# Side-chain changes in a minibinder against GrpE

Target, protein GrpE: MSEETKEEIKNEKVDEEVTEELTEEALEDIVEEEINELDEAQKLATEWENKFLRVSAEMQNVQRRGNEERLQLIKYRSQDLAKKILSSLDNLERALAVEGLTDDVKKGLEMVQESLISALKEEGVEEVSYESFDHNIHMAVQTVPADDEHPADSIVQVFQKGYQLHERLLRPAMVVVAQ

Starting design, a 71-residue minibinder: SRRRRRRRRSRRRNKAGDAMPSPFERFLERAEDLLRQLAERVSNEDLRDLLEDIADGLDDVADEYRDFVRR

The site lay mainly on the target's helices between R77 and E123, where hydrophobic residues such as L81, I85, L92, L109, V112 and L116 sat among polar and charged ones. The binder met it with helices 2 and 3, and helix 2 also reached the target stretch from W48 to R65. All structures were computed, and so was every verdict on whether a change helped, hurt or maintained binding; nothing was measured.

## Variant 1: E64->D

E64, on binder helix 3, lay against target K84 and formed a salt bridge with it. Shortening it to aspartate left predicted binding about the same, and the starting sequence remained the working design. D64 lost the packing but kept the salt bridge, suggesting that either acid could serve this lysine.

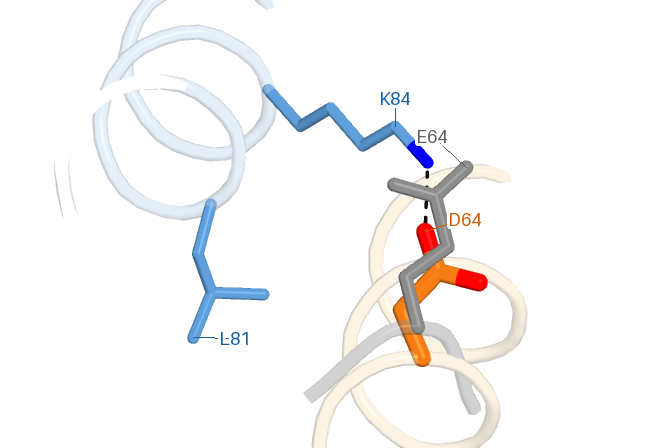
Binder E64->D beside target L81 and K84, with the old side chain in gray, the new one in orange and target residues in blue. The close-ups each come from a single predicted structure, whose polar contacts are dashed; some don't hold up in repeat predictions, and the text doesn't count them.

## Variant 2: F68->M

Near the end of binder helix 3, F68 rested on target R77 and S78. The methionine variant outperformed the start in silico and became the working design.

M68 lay against target Y76 and L81 and made a backbone hydrogen bond to Y76. A flexible hydrophobic chain may have fitted this edge of the site more easily than a rigid ring. Contacts also changed farther away: binder L38 gained target V105, while binder F24 lost target I85. The benefit may therefore not have been purely local.

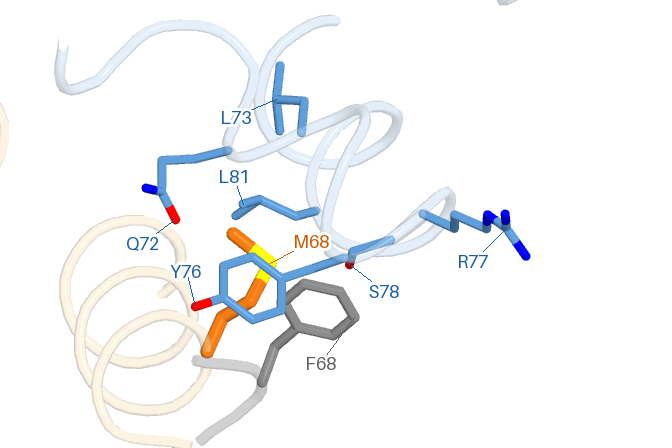
Binder F68->M with target Y76, R77, S78 and L81.

## Variant 3: R30->W

R30, on binder helix 2, touched target R54 and E58, forming a salt bridge with the glutamate but sitting close to the arginine's like charge. With tryptophan here, the modelled interaction was about as strong as before, and R30 stayed. W30 lay on target M111 and S115 instead. New packing and relief from repulsion may have offset the lost salt bridge.

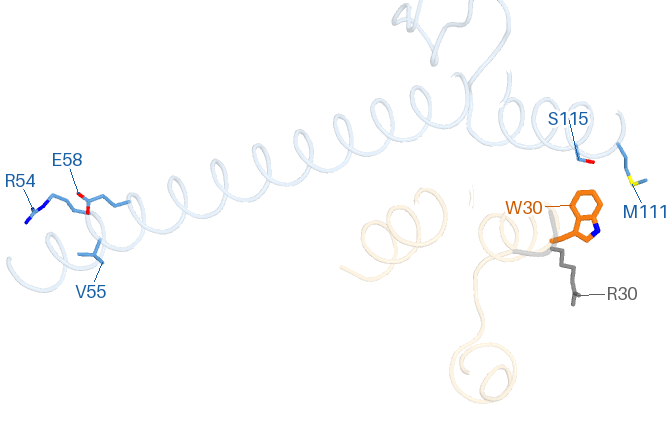
Binder R30->W with target R54, E58, M111 and S115.

## Variant 4: L38->K

Binder L38, on helix 2, nestled among target W48, V105, G108 and L109. Lysine made a far poorer predicted binder and was not kept.

K38 only grazed W48 and V105, and the contacts with G108 and L109 were gone. Glycine leaves room on a helix surface that a neighboring leucine can fill. Lysine probably failed to fill it, and its charge would be costly to bury in such nonpolar surroundings.

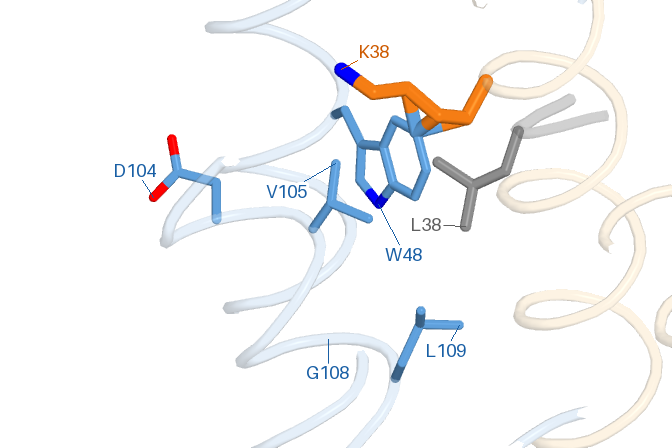
Binder L38->K with target W48, V105, G108 and L109.

## Variant 5: Q37->A

Q37, on binder helix 2, leaned on target K51 and hydrogen-bonded to it. The alanine variant ranked about level with the working design, which was retained. A37 made no lasting contact with the target, so the hydrogen bond appeared dispensable, perhaps because water can satisfy such polar groups equally well.

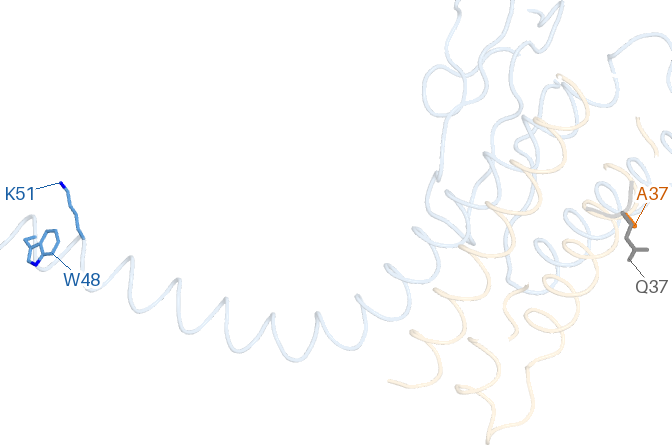
Binder Q37->A with target W48 and K51.

## Variant 6: L58->Y

On binder helix 3, L58 only brushed target S88 and L116. Tyrosine was predicted to impair binding severely, and the leucine stayed.

The variant could not be placed reliably on the target, so there were no new contacts to interpret. One possibility is that the space between the helices could not take a larger ring with a polar hydroxyl. Light contact evidently did not mean spare room or freedom to substitute.

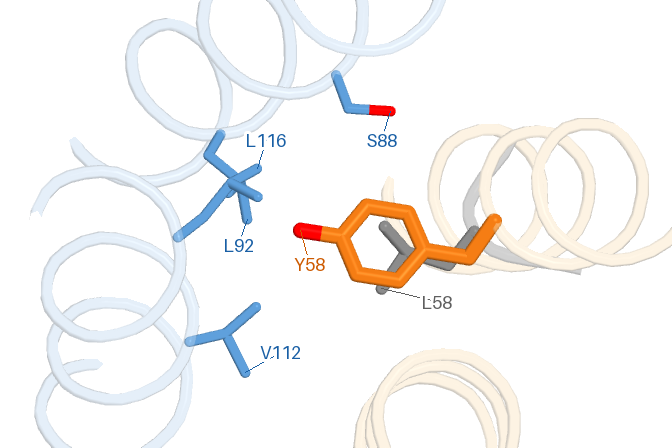
Binder L58->Y with target S88, L92, V112 and L116.

## Variant 7: R41->D

R41, on binder helix 2, lay against target W48 and formed a salt bridge with target D104. Reversing its charge had little effect on predicted binding, and the change was not adopted.

D41 had no persistent target contact, and the binder settled into a different position. Binder F27, L47 and L58 gained target V112, L101 and L116, respectively. This hydrophobic packing may have compensated for the lost interactions.

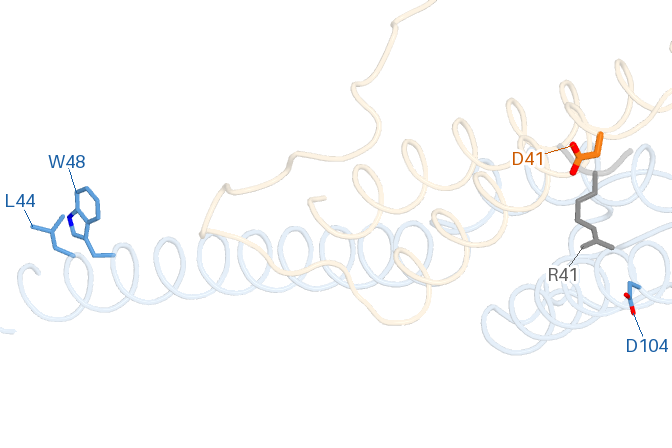
Binder R41->D with target L44, W48 and D104.

## Variant 8: L34->V

Binder L34, on helix 2, contacted target W48, K51, F52 and V112. Valine performed about equally in silico, so the working design stood. V34 kept V112 and picked up V55 as the binder moved on the target. A smaller hydrophobic residue seemed sufficient, and the contacts with W48, K51 and F52 apparently mattered little.

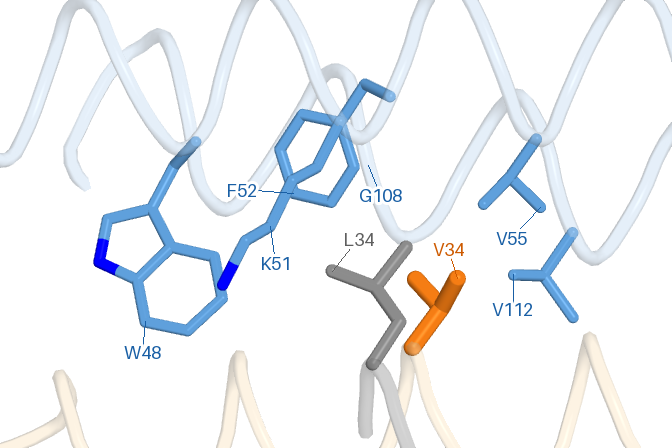
Binder L34->V with target W48, K51, F52, V55 and V112.

## Variant 9: F27->H

F27, on binder helix 2, reached target V55 and E58 on one side and S115, L116 and A119 on the other. With histidine, the modelled interaction got stronger. This variant, which also carried M68, became the working design.

H27 sat against target S118 and A119, and the binder repositioned. Binder P23 left target V62 for E122, while binder F24 gained target I85 and E123. Binder R26 lost a salt bridge with target E58, and binder R30 escaped the like charge of target R54. The smaller, more polar ring probably suited the serine and alanine surface and let helix 2 settle along the target helix running through A119.

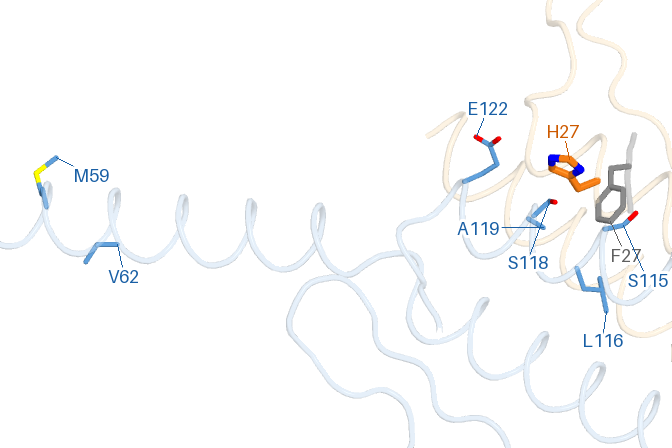
Binder F27->H with target M59, V62, S115, L116, S118, A119 and E122.

## Variant 10: I54->T

I54, on binder helix 3, rested against target N91 and L92. Threonine neither improved nor impaired predicted binding appreciably, and I54 was retained. T54 touched target S88 and hydrogen-bonded to N91, while binder L51 lost target L109. On this partly polar patch, the hydrogen bond may have balanced the loss of hydrophobic packing.

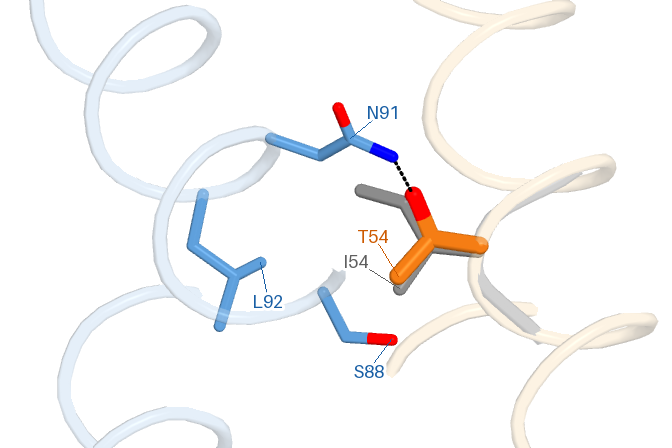
Binder I54->T with target S88, N91 and L92.

## Variant 11: G57->T

Binder G57, on helix 3, had no consistent contact with the target. The threonine variant ranked much the same and was not carried forward. T57 just reached target K84 and S88, and binder Y65 gained target E123. There seemed to be room for a small side chain but little for it to grip.

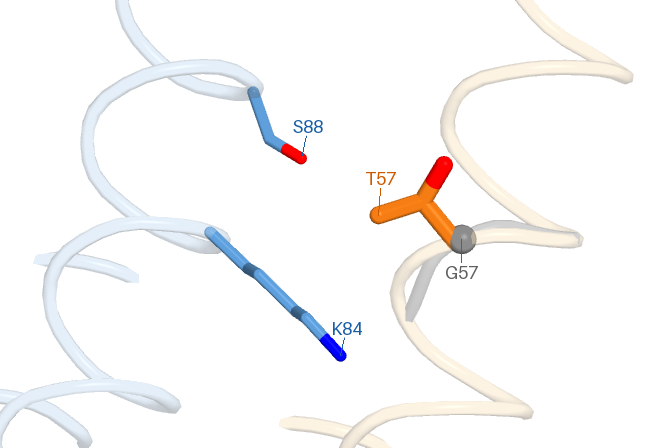
Binder G57->T with target K84 and S88.

## Variant 12: V69->T

V69, near the end of binder helix 3, skimmed target R77. Threonine gave a comparable predicted binder, leaving the working design as it was. T69 touched R77 just as lightly. The two side chains have similar shapes, and polarity probably mattered little at this margin of the interface.

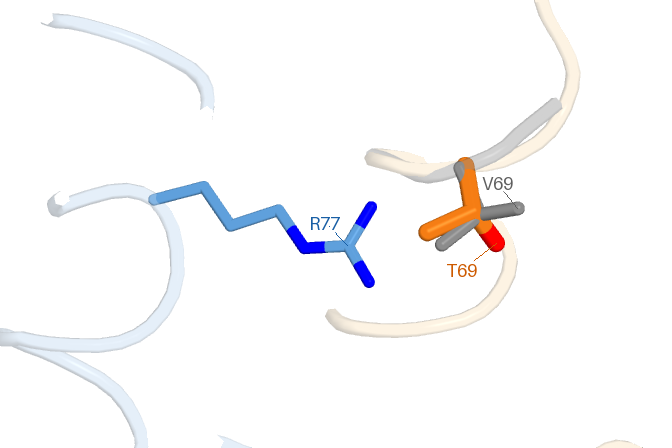
Binder V69->T with target R77.

## Variant 13: M20->P

M20 lay in the binder loop before helix 2, without a regular partner on the target. The modelled interaction held steady with proline, and the change was set aside. P20 also stayed clear of the target, and the loop presumably tolerated its restricted backbone.

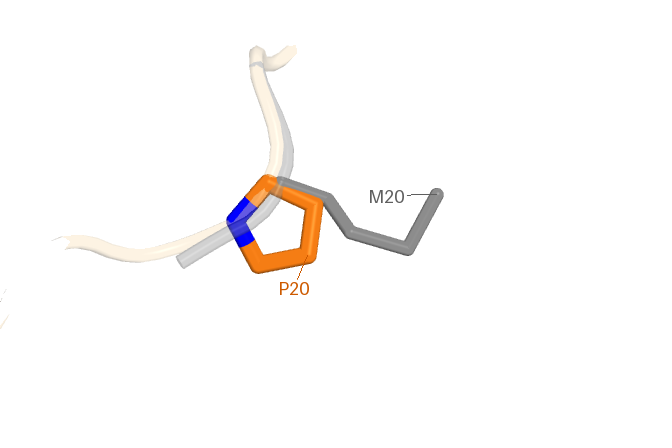
Binder M20->P, with no target residue near enough to be drawn.

## Variant 14: A31->G

A31, on binder helix 2, sat against target L116. Removing its methyl group left the ranking essentially unchanged, and alanine stayed. G31 made only glancing contact with target V112 and S115, while binder R30 gained a hydrogen bond to S115. That bond may have made up for the lost packing and for glycine's weaker tendency to form a helix.

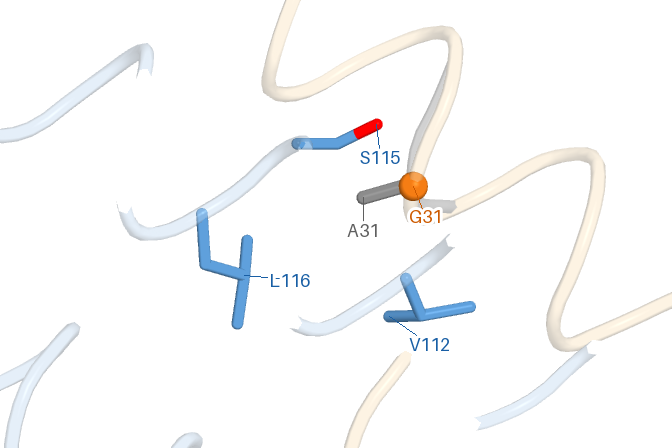
Binder A31->G with target V112, S115 and L116.

## Variant 15: E29->M

E29, on binder helix 2, did not engage the target in any sustained way. Methionine was predicted to bind about as well and was not adopted. M29 found no partner either, which probably explains why exchanging a charge for a hydrophobic chain did so little.

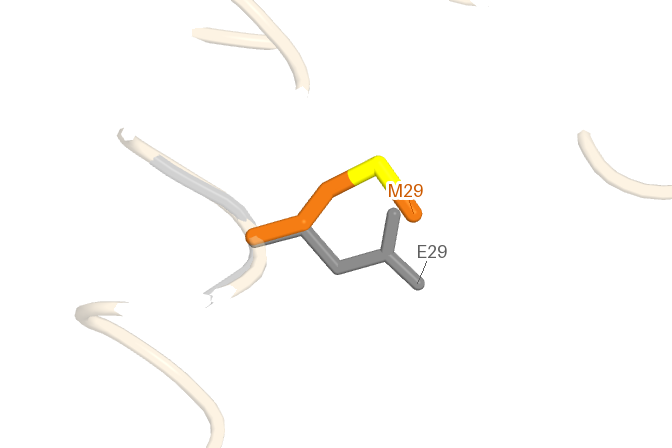
Binder E29->M, with no target residue close enough to be shown.

## The final design

The best design was variant 9, carrying F68->M and F27->H. It ranked far better than the start, and its interface was predicted with confidence.

Final sequence: SRRRRRRRRSRRRNKAGDAMPSPFERHLERAEDLLRQLAERVSNEDLRDLLEDIADGLDDVADEYRDMVRR

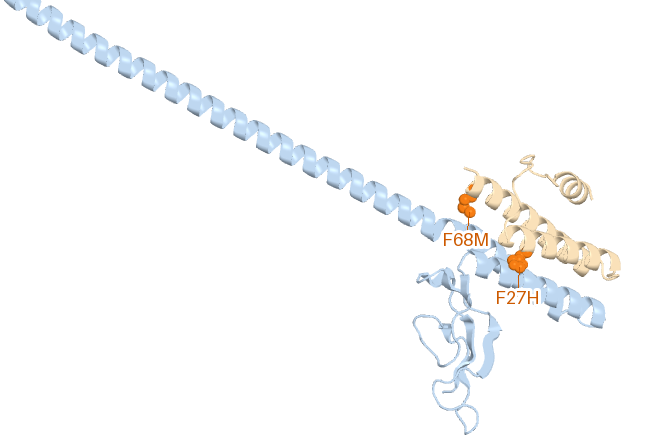
The whole final complex, with the target in pale blue, the binder in pale orange and the side chains that differ from the start as orange spheres.

## What GrpE wants from a binder

The predictions favored a hydrophobic core supplied by both binder helices. On helix 2, L38 covered target G108 and L109, with L34 and L35 on target V112. On helix 3, L58 met target L116 and I54 met target N91 and L92. Leucine was strongly preferred to lysine at 38 and to tyrosine at 58, which argues against charge at the first and a bulky polar ring at the second. Position 34 accepted valine, and 54 accepted threonine.

Other binder residues extended this surface but were never varied: F24 on target I85 and A119, V42 on V105, L47 and L50 around A95, L51 on L109, and V61 and Y65 around L81.

Toward the ends of the interface, the models favored alternatives to phenylalanine: a smaller polar histidine at binder position 27, against target S118 and A119, and a flexible methionine at 68, against target R77 and L81 in the final complex.

Peripheral polar contacts looked more negotiable. Either acid at binder position 64 paired with target K84, and the interactions of binder R30, Q37 and R41 could each be given up with little predicted cost. The changes tried at binder positions 20, 29, 31, 57 and 69 offered no clear gain. Overall, the predictions favored preserving the leucine core and fitting the residues at its ends to the local surface.